# Editing a nanobody against an Odoribacter adhesin domain

The target is an auto-transporter adhesin head GIN domain-containing protein from Odoribacter splanchnicus, possibly just one domain of it. Its site consists mainly of strands, bordered by loops and helical residues, and mixes charged side chains with hydrophobic ones.

Target sequence: MKTILLILTLIITNEVYSQTFKVSDLKIYGLSDEETQKKKKDGLGAKIELIFYEKSVKVIIYEQNGEIDDEVVLDQDDKNKNRYVNIQKDARSTLKIELTLNTIINYIHSATLSTSWKKVDSYGRSYKEGSIDITLKRD

The binder is a 114-residue nanobody, numbered sequentially along its chain.

Starting sequence: QVQLQESGGGLVQAGGSLRLSCAASGSISRYGDVGWYRQAPGKQREFVAISDGPDPDDAGSVKGRFTISRDNAKNTVYLQMNSLEPEDTAVYYCNVFEGPKRYWGQGTQVTVSA

Backbone model:
């Protein structure tokens, strides 16, 4: 009985689960004042869902009308199990998306979702860069 | 949310020309840099050209045979491709990088026959 229950518990704990958060703060660098104000207006209080898999997390960002705005899959960092990263890089640009969890006793009560970008010219010099750091809190 | 649609691809003989178009949803004057990338079979996607970058050489690429231009009134970016060679055969993608997101079109096939 205990062995069967442990197996079922492991199966249940290894299945996909999700937690929902609200955007409580945004720190934005590298955008115009107009773009910054628009992203803060649209982003504050927005719903974000984290769907956890064994070594990855899907991040779903919702619009205020409940439709999905964006989704991305981040891979768990080998050295820090509370960190998930997606890096999209080519010869002229880098986009990094990073989730860092703040956990207490098996619960994620807050997190930071950080997006940074950099574009380089033909000489390798950065000509466009910025970041958005989003604080996520349980609703 | 940006939607991009490429057009103007097709089959062309070596030495010919094509003009690719990228139509964007909304005003592209908001989106900053609009670029073209290409991906040949079995190869990684590579940079072709970018509109409104800081380096004027980025508006002309591939030994000066390709030139990007932008028409904000038509909400469209173009890639003029001249003196095409078989190695230019690829799927061509337009790209808008509006931090924090990158948007890609579906791509348009360009095939250059010998």
């Amino acid at each position: 009985m205990k062995t069967i229950l442990l197996i079922l518990t492991l199966i249940i704990t290894n299945e996909v689960y999700s937690q929902t958060f609200k955007v409580s703060d945004l720190k934005i660098y590298g955008l115009s004042d107009e773009e910054t104000q628009k992203k803060k207006k649209d982003g504050l209080g927005a719903k974000i869902e984290l769907i956890f898999y064994e070594k990855s997390v899907k991040v779903i960002i919702y619009e205020q009308n409940g439709e999905i705005d964006d989704e991305v899959v981040l891979d768990q960092d080998d050295k820090n199990k509370n960190r998930y990263v997606n890096i999209q890089k080519d010869a002229r640009s880098t986009l990094k998306i990073e989730l860092t969890l703040n956990t207490i006793i098996n619960y994620i009560h807050s997190a930071t979702l950080s997006t940074s970008w950099k574009k380089v010219d033909s000489y390798g010099r950065s000509y466009k860069e910025g970041s958005i750091d989003i604080t996520l809190k349980r609703d | 949310q940006v939607q991009l649609q490429e057009s103007g691809g097709g089959l062309v003989q070596a030495g010919g020309s094509l003009r690719l178009s990228c139509a964007a949803s909304g005003s592209i004057s908001r989106y900053g840099d609009v670029g073209w990338y290409r991906q040949a079979p079995g190869k990684q996607r590579e940079f072709v050209a970018i509109s409104d970058g800081p380096d004027p050489d980025d508006a002309g690429s591939v030994k000066g045979r390709f030139t990007i231009s932008r028409d904000n009134a038509k909400n469209t970016v173009y890639l003029q491709m001249n003196s095409l060679e078989p190695e230019d055969t690829a799927v061509y993608y337009c790209n808008v990088f509006e931090g924090p997101k990158r948007y890609w079109g579906q791509g348009t096939q360009v095939t250059v026959s010998a």

Nothing here is measured: structures and binding effects alike are computed. Each design edits the template, meaning the best nanobody so far.

## Design 1

For the D52T, D57E variant, predicted affinity declines sharply. No reliable pose emerges, and since neither CDR2 aspartate has a stable target contact in the template, the contacts do not explain the drop.

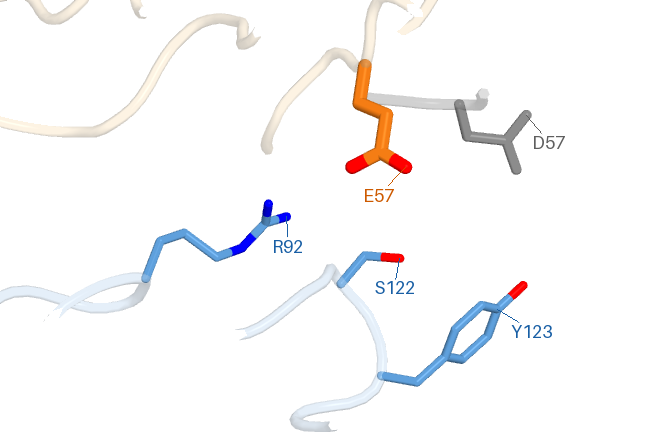
D57E overlaid on the template's pose near target Arg92, Ser122 and Tyr123, with the old side chain gray, the new one orange and target residues blue. Each close-up shows one of several predicted models, with close polar atoms joined by dashes; some don't hold up in repeat predictions, and the text doesn't count them.

## Design 2

Predicted binding after R30S, G53E and R102F is far worse than the template's, and the pose is uncertain. Phenylalanine cannot reproduce CDR3 Arg102's salt bridge to target Asp90 or its hydrogen bond to Ser93, though the edits' effects cannot be separated.

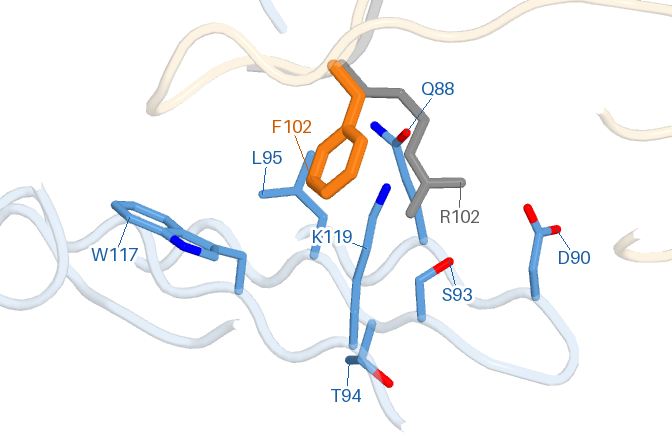
R102F beside target Gln88, Asp90, Ser93 and Leu95.

## Design 3

The model says Y31R, D33Y, D57N and F97Y greatly weaken the interface, leaving no dependable pose. CDR1 loses Asp33's salt bridge to target Lys119, while CDR3 gains a hydroxyl where Phe97 meets the target's hydrophobic Leu95 and Trp117. Either could be costly.

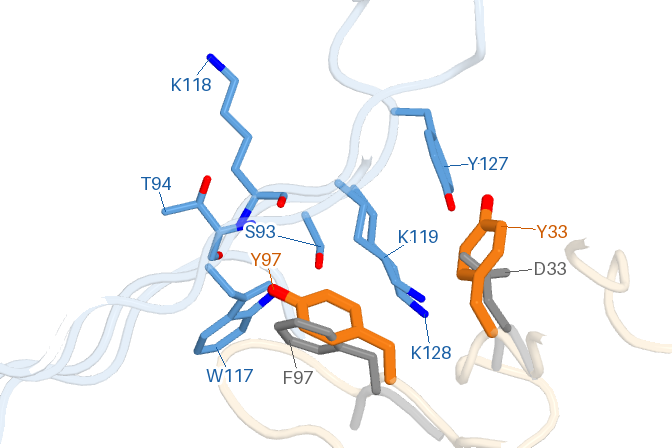
F97Y and D33Y overlaid on the template's pose near target Trp117, Lys119 and Tyr127.

## Design 4

The D55Q, D58T, K101R, R102T mutant is predicted to be strongly affinity-reducing. Its placement is unclear, but it removes the charges that pair binder Asp58 with target Arg92 and binder Arg102 with target Asp90, plausibly loosening both CDR2 and CDR3.

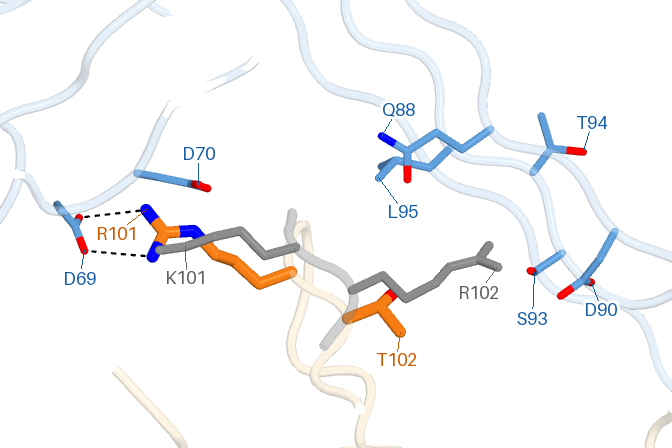
K101R and R102T near target Asp69, Asp70, Asp90 and Ser93.

## Design 5

Against the template, the Y31D, D33N, D52T, G53E variant wins on predicted affinity. Where binder Tyr31 and Gly53 only graze the target, Asp31 and Glu53 both form salt bridges with its Lys128. Binder Asn33 gives up the salt bridge to target Lys119 but keeps the hydrogen bond to Tyr127, and binder Thr52 newly rests against target Arg92.

Acids probably suit this lysine-bearing edge, although no edit is isolated. All four carry forward.

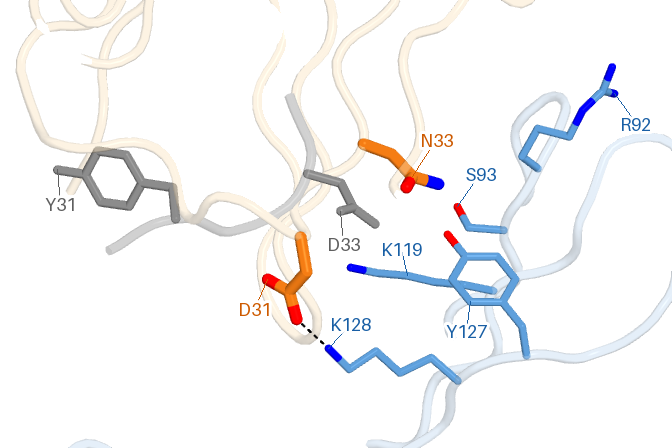
D33N and Y31D near target Lys119, Tyr127 and Lys128.

## Design 6

For the D31L, P54A, F97V, R102L variant, predicted affinity falls steeply, without a trustworthy pose. Leucines cannot form the salt bridges to target Lys128 and Asp90, and valine offers less surface than Phe97 to target Leu95 and Trp117. These losses may add up.

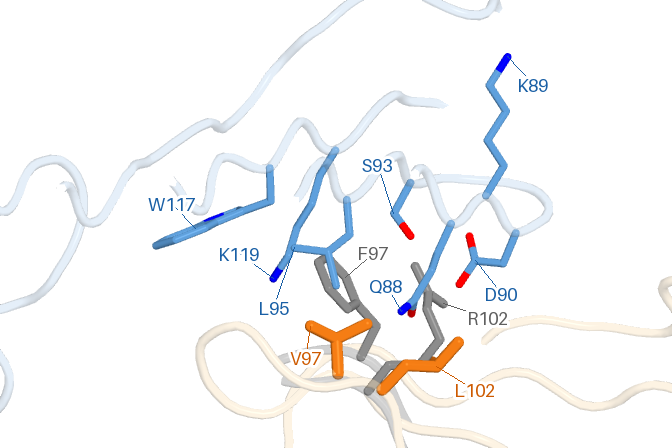
R102L and F97V overlaid on the template's pose near target Asp90, Leu95 and Trp117.

## Design 7

Modelled binding after P54I and R102F is much worse than the template's. The edits replace the proline lying against target Asp121 and Tyr127 and the arginine paired with target Asp90. The pose is too uncertain to show what the hydrophobic replacements do.

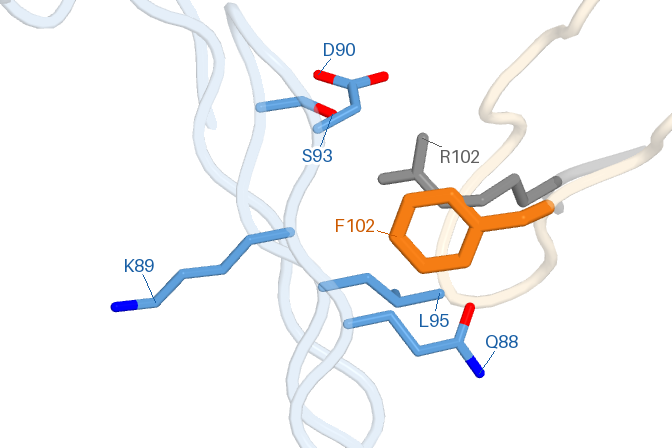
R102F overlaid on the template's pose near target Gln88, Asp90 and Leu95.

## Design 8

The model says P54I, G99P and R102F strengthen the interface. Binder Ile54 keeps the contacts with target Asp121 and Tyr127. Pro99 settles against target Trp117, which glycine only brushed, and Phe102 trades arginine's polar bonds for broad contact with target Gln88, Lys89, Asp90, Ser93 and Leu95.

Only G99P separates this from design 7, so proline makes the difference in this combination. It may stiffen CDR3 into a shape that seats the phenylalanine. All three edits enter the template.

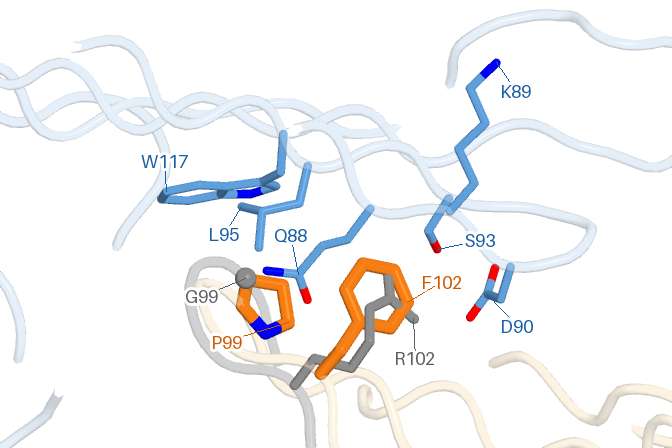
R102F and G99P near target Gln88, Asp90, Leu95 and Trp117.

## Design 9

The N95T, F97L mutant is classed as strongly affinity-reducing in the prediction. Binder position 95 skims target Asp90 either way. Leu97 still reaches target Leu95 but loses Phe97's contact with Trp117, suggesting that the aromatic ring fits better. Binder Glu53 also loses its bonds to target Lys119 and Tyr127.

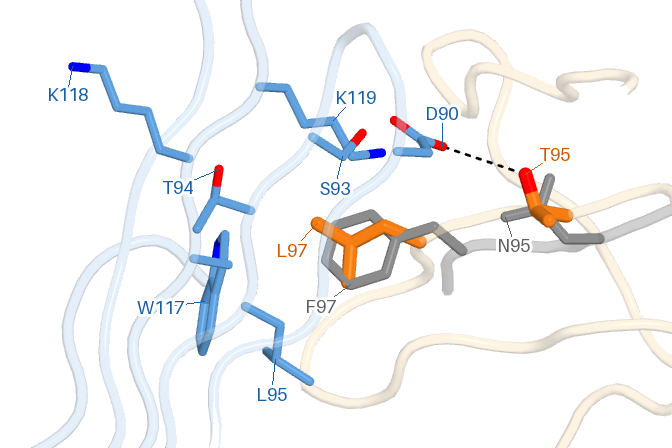
F97L and N95T near target Asp90, Leu95, Trp117 and Lys119.

## Design 10

Against the template, the E53A, D58Y variant roughly ties on predicted affinity and is not kept. Alanine removes Glu53's salt bridges to target Lys119 and Lys128, and tyrosine removes Asp58's to target Arg92. Binder Asp55 now pairs with that arginine, which may partly compensate. Exposed salt bridges can be worth less than they look.

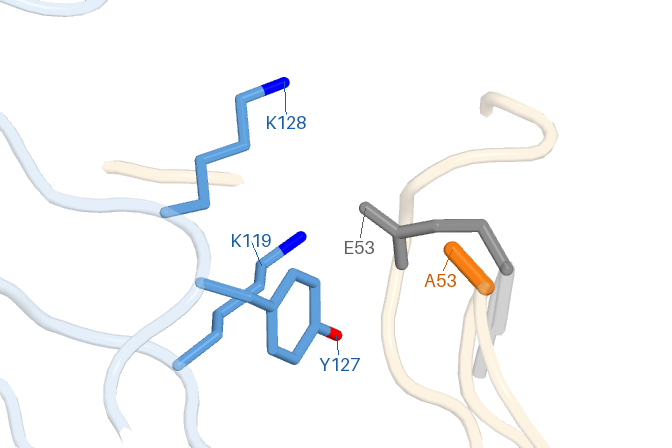
E53A near target Lys119, Tyr127 and Lys128.

## Design 11

For the I54P, D58L, K101R variant, predicted affinity declines. Binder Pro54 keeps target Asp121 but loses Tyr127, and neighbouring Glu53 loses its hydrogen bond to that tyrosine. Binder Leu58 drops the salt bridge to target Arg92, which Asp57 takes over. Binder Arg101 reaches target Asp69 as well as Asp70, yet the extra pairing does not rescue the design.

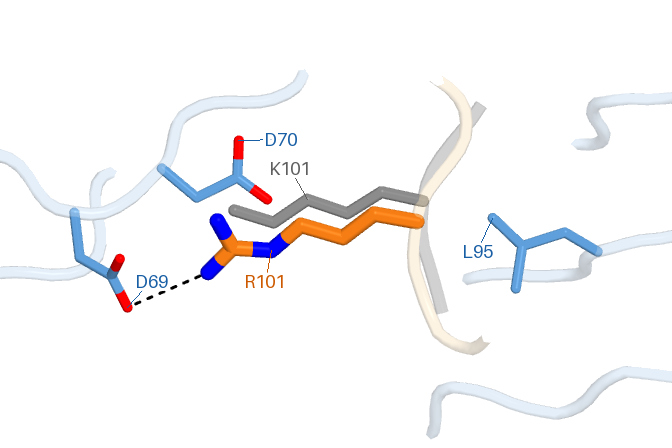
K101R near target Asp69, Asp70 and Leu95.

## Design 12

Predicted binding after I54Y and F102S is far below the template's. Binder Tyr54 holds target Tyr127 but loses Asp121. Serine only grazes target Gln88 and Leu95, probably leaving bare much of the surface that Phe102 covers.

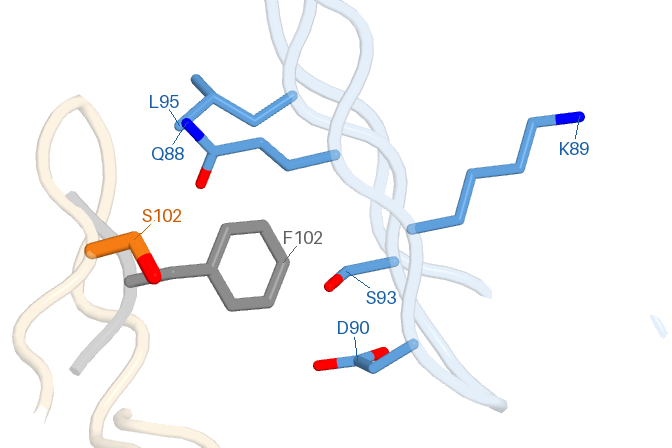
F102S near target Gln88, Asp90 and Leu95.

## Design 13

The model says V34M and D58L strengthen the interface. Neither new residue makes lasting target contact, and Asp58's salt bridge to target Arg92 disappears, so any benefit looks indirect. Binder Asn33 gains a hydrogen bond to target Asp90, and binder Ile50 now lies against target Asp90 and Ala91. Both edits carry forward.

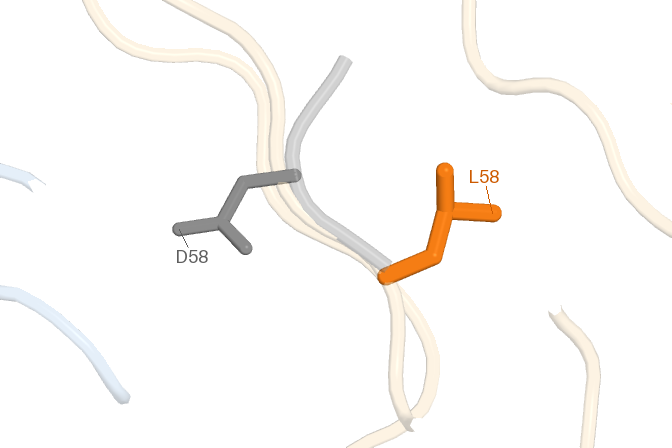
D58L with the previous binder overlaid on the new pose and no target residue close enough to draw.

## Design 14

The D57E, E98D mutant is predicted to be about affinity-neutral, so the template stays. Binder Glu57 preserves aspartate's salt bridge to target Arg92. Shortening binder Glu98 takes its negative charge away from target Glu35, with no evident net benefit.

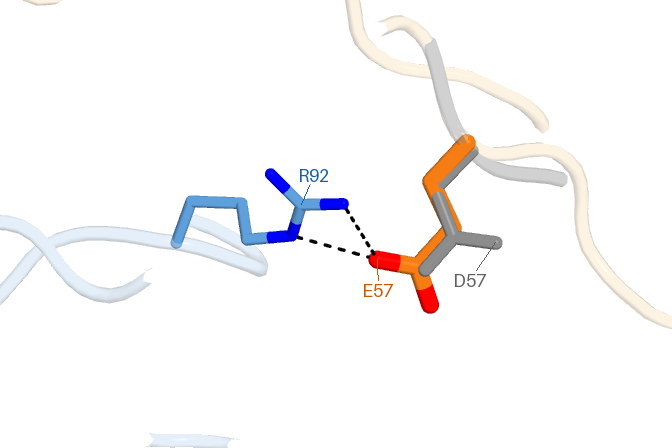
D57E beside target Arg92.

## Design 15

Against the template, the G32F, N33W, T52E, P100F variant loses heavily on predicted affinity and has no convincing pose. Tryptophan is unlikely to reproduce Asn33's hydrogen bonds to target Asp90, Ser93 and Lys119. The other larger side chains may crowd the site, including where binder Pro100 meets target Trp117 and Ile132.

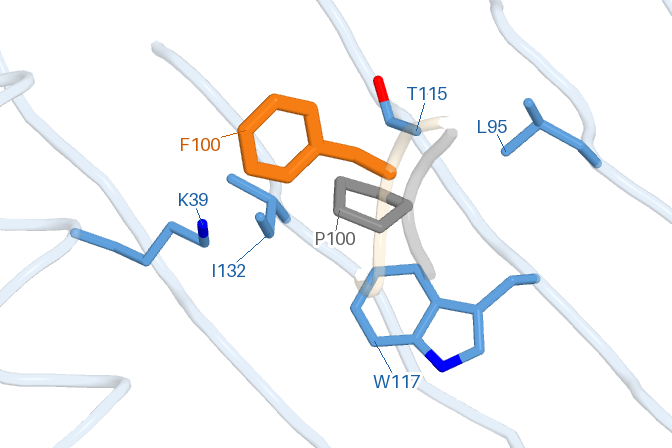
P100F near target Lys39, Thr115, Trp117 and Ile132.

## Design 16

For the R30S, E53G, F102R variant, predicted affinity declines. Binder position 30 has no stable contact either way, while Gly53 loses glutamate's hold on target Lys119, Tyr127 and Lys128. Binder Arg102 restores the bonds to target Asp90 and Ser93 but gives up contact with Gln88, Lys89 and Leu95. Binder Asn33's hydrogen bonds vanish too, so the cost may be shared.

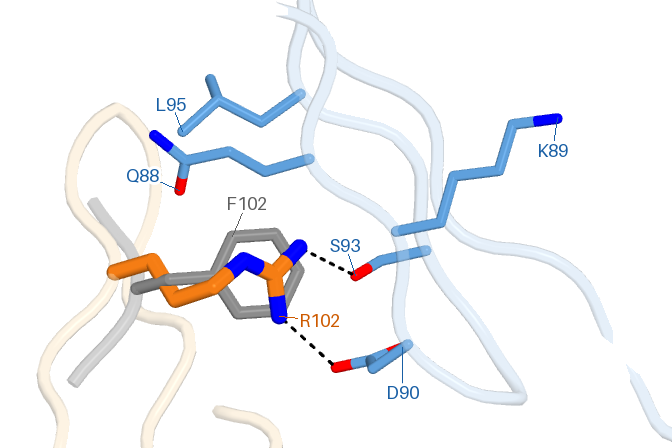
F102R near target Gln88, Asp90, Ser93 and Leu95.

## Design 17

Modelled binding after I50V, F97W and F102W is far worse than the template's. Binder Trp97 and Trp102 add hydrogen bonds to target Ser93 and Asp90, respectively. However, the shorter Val50 loses target Asp90 and Ala91 and scarcely reaches Arg92, while framework Tyr37 also loses its grip there. The larger rings may shift the binder, or valine may simply leave a gap.

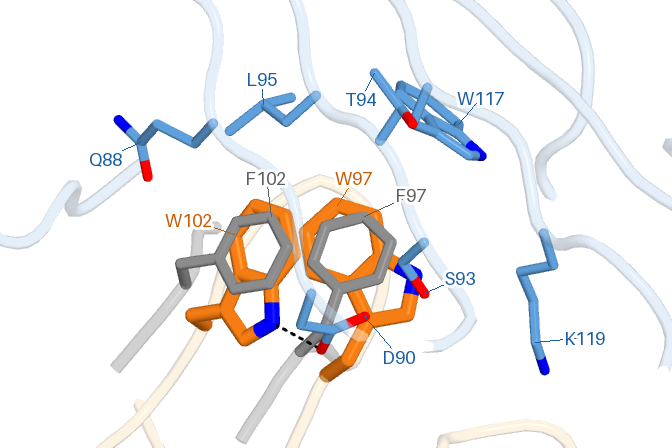
F102W and F97W near target Asp90, Ser93, Leu95 and Trp117.

## What this target wants from a binder

The best overall is design 13, predicted with a confident interface to bind far better than the start. It carries Y31D, D33N, V34M, D52T, G53E, P54I, D58L, G99P and R102F.

Final sequence: QVQLQESGGGLVQAGGSLRLSCAASGSISRDGNMGWYRQAPGKQREFVAISTEIDPDLAGSVKGRFTISRDNAKNTVYLQMNSLEPEDTAVYYCNVFEPPKFYWGQGTQVTVSA

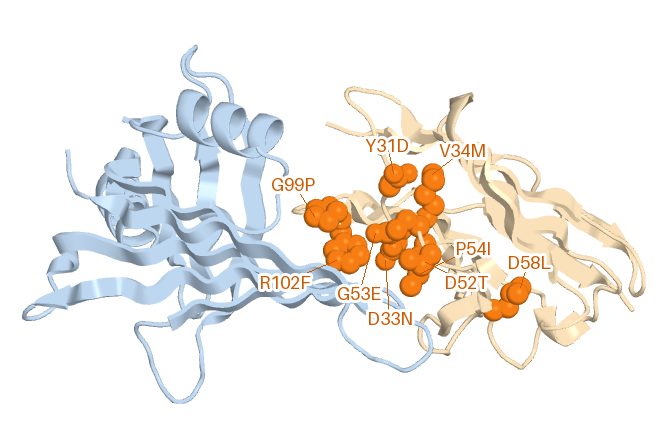
The final complex, with the target pale blue, the binder pale orange and side chains that differ from the start shown as orange spheres.

The predictions favor a hydrophobic CDR3 over target Leu95, Trp117 and Ile132: phenylalanines at binder positions 97 and 102, and prolines at 99 and 100. Phe102 appears in improved designs only alongside Pro99. Nearby, the compact, polar Asn33 bonds to target Asp90, Ser93 and Lys119, while binder Tyr37, Phe47, Ile50 and Thr52 cradle the target's Asp90 to Arg92 stretch. Binder Ile54 spans target Asp121 and Tyr127.

Around this core, the predicted interface uses complementary charges: binder Glu53 with target Lys119 and Lys128, binder Asp55 and Asp57 with target Arg92, and binder Lys101 with target Asp70. Individual salt bridges seem replaceable, particularly the one from position 58.

The predictions discourage replacing Phe97, swapping Phe102 once Pro99 is present, shortening Ile50 or putting a bulky aromatic at binder position 33. Those edits always come with others, so each warning is an inference.